A nanobody against a PTS EIIA domain, change by change

The surface this nanobody covers is a patchwork of helices, loops and a little strand, with hydrophobic side chains set among histidines and charged residues. It belongs to a bacterial PTS EIIA type-2 domain-containing protein. All structures and binding effects here are computed rather than measured, and may be mistaken.

The target: MAINISELLNPACIELDLSAKKKPDILRELSSVLARCGDVGNQDKLYKELLKREKMTSTGIGSGIAIPHCLSSQVKEMHVAFGRKLEGAKFDAVDNQPVSLFFLLAGPEGAHSRHLQILSRLARYLHDPAFCQELHTASSPEEVIAAFRRKESE

The starting nanobody: EVQLVESGGGVVQPGGSLRLSCAASGFTDSVNLMYWYRQAAGIERELIARITRNGKPYYVDSVKGRFTISRDNSENTMYLQMNSLRAEDTGLYYCAAFALNTRWAGFVIYWGQGTLVTVSS

The predicted pose of the binder on its target:
């Protein structure tokens, strides 16, 4: 089944003004954002799993974007959280540019195929600078979701 | 083992052309995004072009209209055609690839070793 990112996004899991400045704190804040709309068991354990994954290789894919992700026993279904920090933060991105758009993806253990499909689709959308500009200028969580709907109808 | 190997670098006069290649091997699944980066002396690497699996390109303004990125998925090879070369195009050119990793359901970005392009009169 094809998966639409707009169907995975919940307005409660969208934070347009992230406050954290350092990579570990950003991952902790994103875990908290995910917990707003997801049935997350131990949130601190999820954060530690995300940090462990991030330490293996940076998820900063360039052009101001990062996609922190993990499979975790602490979630029962796929969840996506979006965080924006317009001033950007150092995140060890591949192009050494600050990151301003963060997509956290968490899924249950054993959901490898679906997790990979979502990552692939999300990365493809985020290659489009016009789409990323829509995300930078969005003024509400609903505008973010609408931007994804438009991208997915193309 | 995953490898990216760049080739095609060399010395060329201003206004000249070069074609870079990046051969990708060892990938067990599709490579979703491929990139060309450039590193001039004393500067951090900069993205210059990116291409999706479906062949949709992106270019930074400084190379738009002069450089063309393409990929051949059947040969797992990416190309960068560089025309109208300028002295500021001198640098080490790196291939990078965004690839899925099925072991832990994530992605990794892989890098090549680089190929040197020198534009001098």

Residues are numbered sequentially along each chain, not by an antibody scheme. Each mutant is made from, and compared with, the best design so far: the incumbent.

The first mutant is L33V+T102E. In the binder's CDR1, L33 grazes target H127, while T102 in CDR3 rests on target L116. Adding these changes should make binding tighter, so the mutant becomes the incumbent. V33 now packs against H127, E102 stays on L116, and binder K56 comes near the like-charged target K151. The shorter valine may fit better, though either change could be responsible.

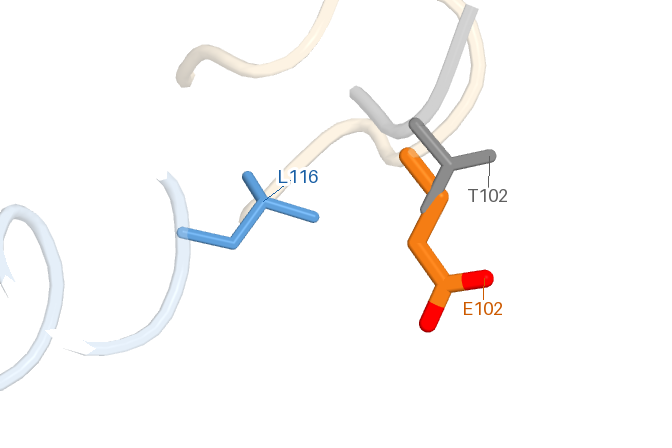
T102E beside target L116, with the old side chain in gray, the new one in orange and the target in blue. In every panel, a dashed line is a polar contact in that particular model; some don't hold up in repeat predictions, and the text doesn't count them.

Next is D29H+R50H. D29 in CDR1 has no lasting contact, while R50 in CDR2 lies against target H127 and hydrogen-bonds to its backbone. Swap in both histidines and the nanobody ends up a far stronger predicted binder, and the new incumbent. H29 stays free, H50 keeps arginine's contacts, and binder K56 gains a salt bridge to target D128. Perhaps a compact residue at 50 lets CDR2 settle, but D29H may contribute too.

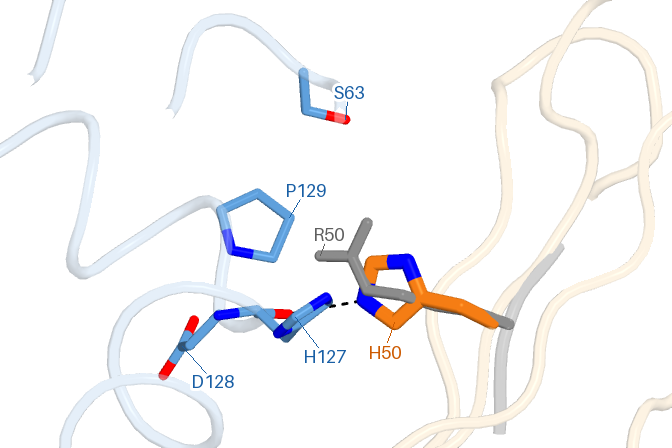
R50H with target S63, H127, D128 and P129.

Y35L+V108Y replaces a CDR1 tyrosine that packs against and hydrogen-bonds to target H127, plus a CDR3 valine with no regular partner. The computed verdict is strongly destabilizing for binding, and the incumbent stays. The mutant cannot be placed reliably on the target. Leucine cannot supply tyrosine's side-chain hydrogen bond, which is one plausible cost.

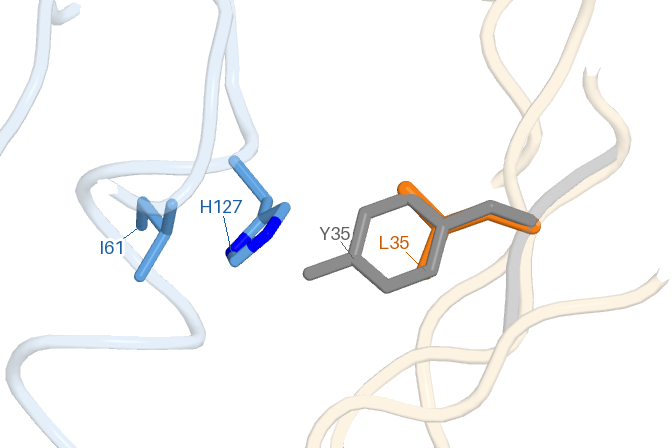
Y35L laid onto the incumbent's pose, with target I61 and H127.

In N32L+F107S, the original CDR1 asparagine hydrogen-bonds to target S120, and the CDR3 phenylalanine nestles among target T59, I61, I67 and H69, its backbone bonding to target R53. Under these changes, predicted affinity goes down. L32 touches S120 without a hydrogen bond, and the binder's K56 salt bridge disappears. S107 makes backbone bonds to R53 and H69, but these probably cannot repay the loss of a well-packed ring.

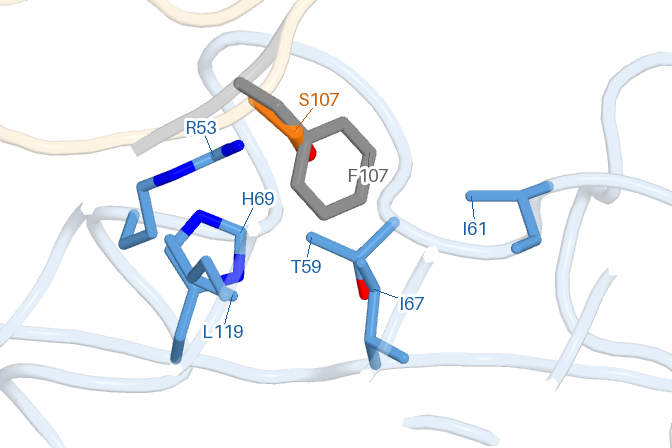
F107S among target R53, T59, I61, I67, H69 and L119.

Y58L+V108L alters the CDR2 tyrosine resting on target P129, along with the unengaged V108. This mutant's affinity is estimated to be far lower than the incumbent's. L58 still meets P129 and L108 reaches target T57, but binder R103 loses its backbone bond to target H112, and binder A105 its packing against target H115. That suggests a shift in CDR3 costing more than the new contact earns.

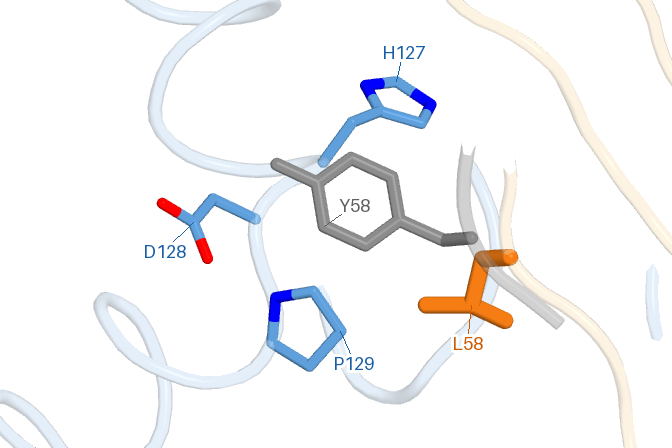
Y58L with target H127, D128 and P129.

Y58S+W104I changes that same tyrosine over target P129, and a CDR3 tryptophan lying against target R53 and M56. Per the model, binding moves neither clearly up nor down, and the incumbent is kept. S58 retains P129 and I104 retains only M56, while binder R103's backbone bond goes. Apparently neither large ring is essential, unless the two changes offset each other.

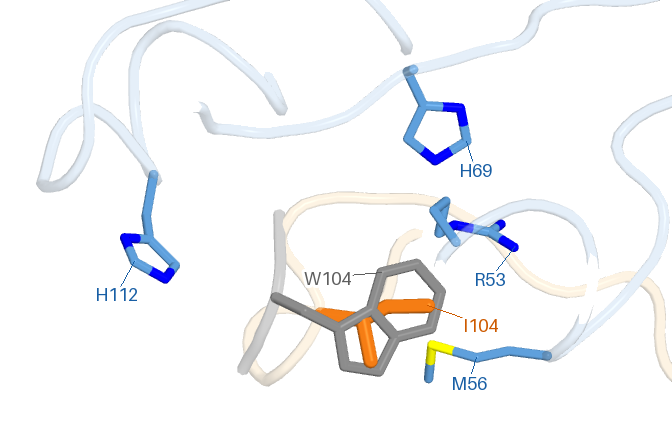
W104I with target R53, M56, H69 and H112.

H50R+I109L restores arginine where histidine holds target H127, and reshapes a CDR3 side chain touching target I61 and V94. Adding this pair should make binding much weaker. No dependable pose emerges, so contacts cannot explain the drop, though it fits the earlier gain that accompanied H50.

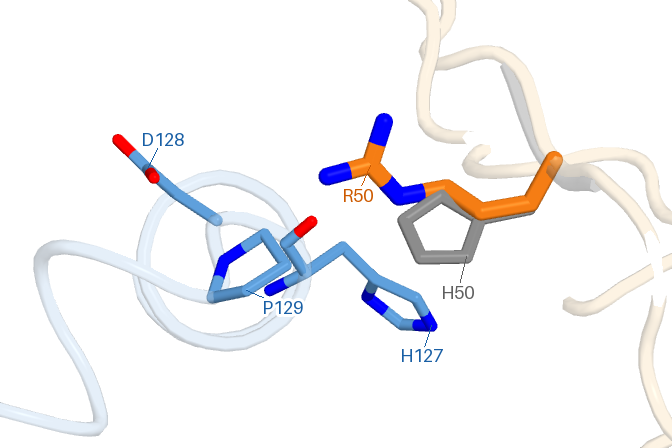
H50R laid onto the incumbent's pose, with target H127, D128 and P129.

H50R+A105L pairs that reversal at target H127 with a change to CDR3's A105, which tucks against target L71, H112 and H115 and bonds to H115 through its backbone. Swap these in and the nanobody is expected to end up a much weaker binder. Its placement is again uncertain. Leucine may crowd alanine's niche, but its effect cannot be separated from arginine's.

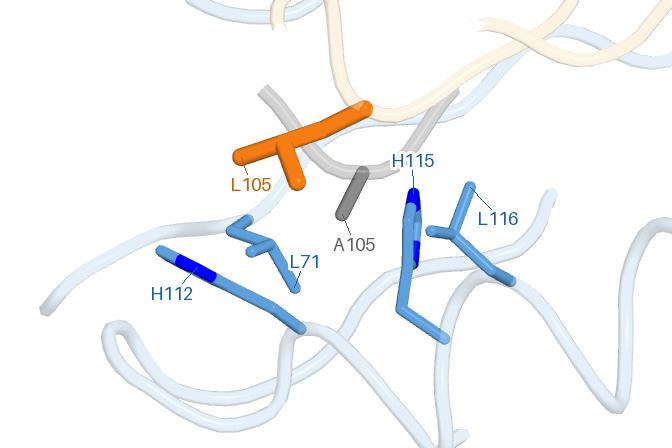
A105L with target L71, H112, H115 and L116.

V33I+Y58L changes the binder residues that sit against target H127 and P129, respectively. The predicted verdict is destabilizing for binding. Both new side chains keep those partners, yet binder R103 loses its backbone bond to target H112. The cost may therefore be indirect, through a small adjustment in how the nanobody sits.

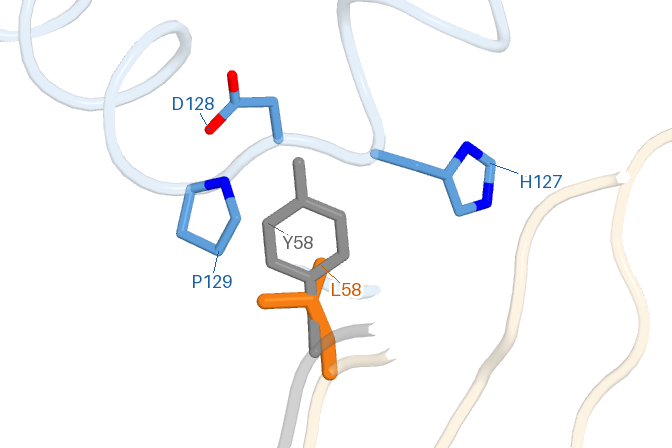
Y58L beside target H127, D128 and P129.

V33L+A105L returns leucine to the spot against target H127 and enlarges the alanine beside target L71, H112 and H115. Under this pair, modelled affinity goes down sharply. L33 still meets H127, and L105 keeps its backbone bond to H115 but stops packing against it. Binder Y35 loses its packing on H127, and binder H50 and R103 lose their hydrogen bonds. Extra bulk at either site may be prying neighbors away.

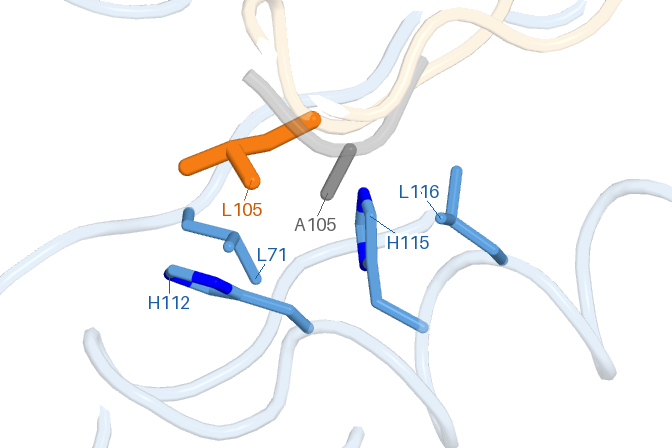
A105L beside target L71, H112, H115 and L116.

Y58V+F98H replaces the tyrosine on target P129 and a CDR3 phenylalanine spanning target I61 and A123. The mutant's estimated affinity is far below the incumbent's. There is no trustworthy pose to inspect, but a polar histidine would plausibly suit those hydrophobic partners less well than phenylalanine.

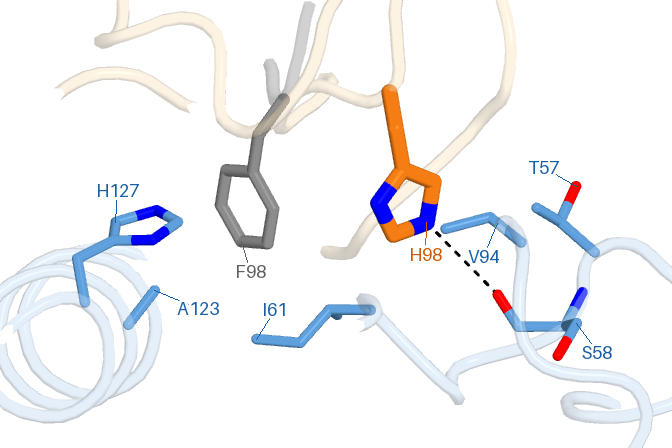
F98H with target T57, S58, I61, V94, A123 and H127.

N32D+I109L puts a charge on the residue that hydrogen-bonds to target S120, and moves the branch of the side chain touching target I61 and V94. Per the model, binding moves steeply downward. D32 now lies against target H127, and L109 only brushes target T57. Binder F107 gains contacts, but H50 lets go of H127 and the K56 salt bridge breaks. The nanobody seems to have slipped, and either change could be the cause.

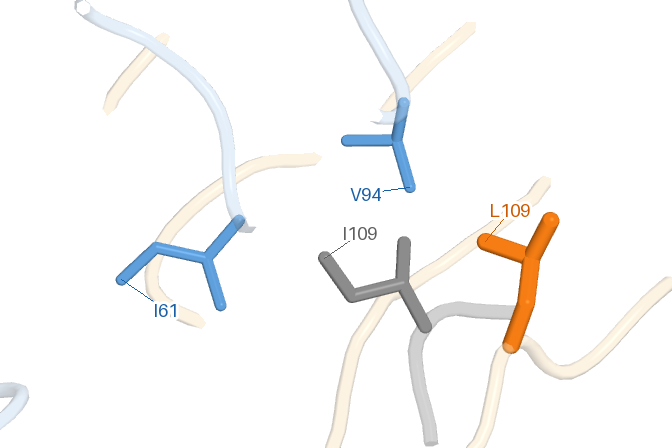
I109L with target I61 and V94.

H50R+W104E changes the histidine on target H127 and the tryptophan on target R53 and M56. Adding these changes should weaken binding greatly. R50 keeps the H127 contacts, while E104 touches only M56 and forms no salt bridge with R53. Binder R103's backbone bond and A105's packing on target H115 also go. Since isoleucine was tolerated at 104, the charge beside methionine or the returning arginine is a likelier culprit than the missing ring.

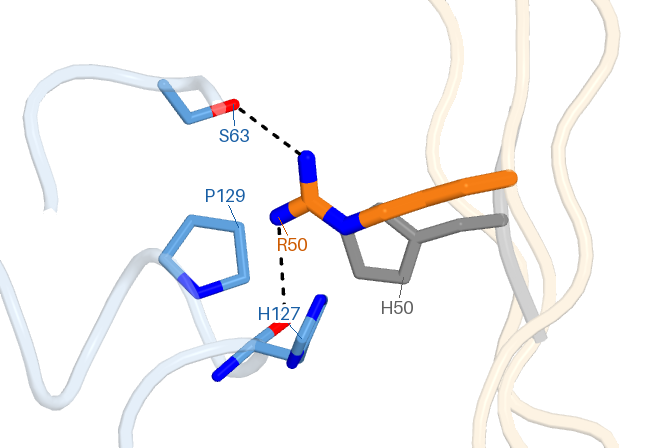
H50R with target S63, H127 and P129.

Y58L+N101F combines a change over target P129 with one at a CDR3 asparagine that skims target L116. Swap them in and the result is a far weaker predicted binder. L58 still touches P129 and F101 still only skims L116, so the contacts leave this drop unexplained.

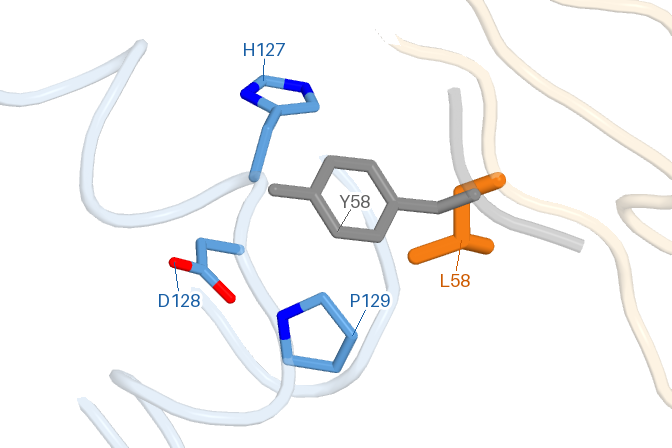
Y58L near target H127, D128 and P129.

L100V+A105V shortens a CDR3 leucine resting on target L116 and enlarges the alanine against target L71, H112 and H115. The computed verdict is heavily destabilizing for binding. Both valines touch L116, but V105 loses its packing and backbone bond with H115. Binder E102 leaves L116, R103 loses its bond to H112, and F107 shifts partners. A branched residue at 105 may displace the loop, though L100V could share the blame.

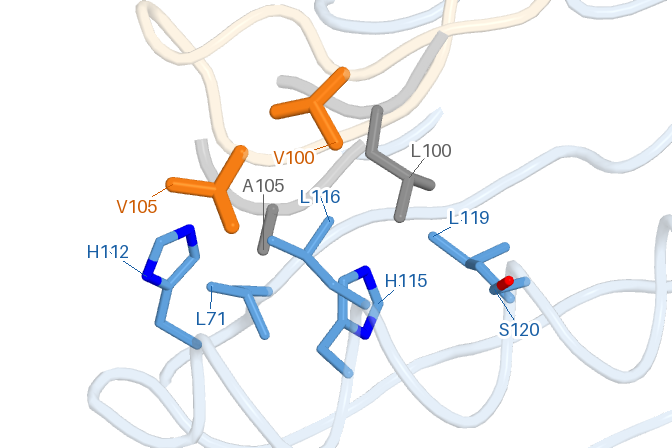
A105V and L100V with target L71, H112, H115, L116, L119 and S120.

The best design overall is the second mutant, carrying D29H+L33V+R50H+T102E. It is predicted to bind far better than the start, and its interface is modelled with confidence.

The final nanobody: EVQLVESGGGVVQPGGSLRLSCAASGFTHSVNVMYWYRQAAGIERELIAHITRNGKPYYVDSVKGRFTISRDNSENTMYLQMNSLRAEDTGLYYCAAFALNERWAGFVIYWGQGTLVTVSS

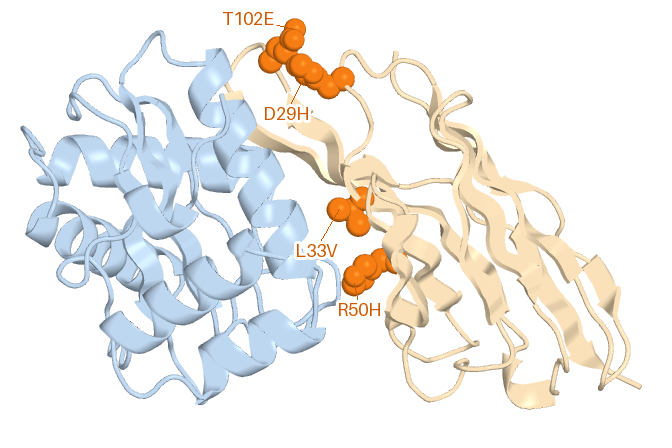
The final complex, with the target in pale blue, the binder in pale orange and side chains that differ from the start as orange spheres.

What does this target want? Because changes came in pairs, preferences at single positions are inferences. Around target H127, the predictions favor a compact V33, an aromatic, hydrogen-bonding Y35 and histidine rather than arginine at 50. Nearby, they favor binder N32 bonding to target S120 and binder K56 pairing with target D128. For the hydrophobic patch around target I61, they favor the binder's F98 and F107 rings and branched I109. They also favor a tiny A105 against target H115, with L100 on target L116.

Binder positions 58 and 104 allow some freedom, since serine and isoleucine are tolerated there together, although every mutant with leucine or valine at 58 fares worse. Beyond that, the predictions favor avoiding bulk at 105, polar replacements at 98 and 107, and new contacts that come at the expense of the hold on target H115 and H127.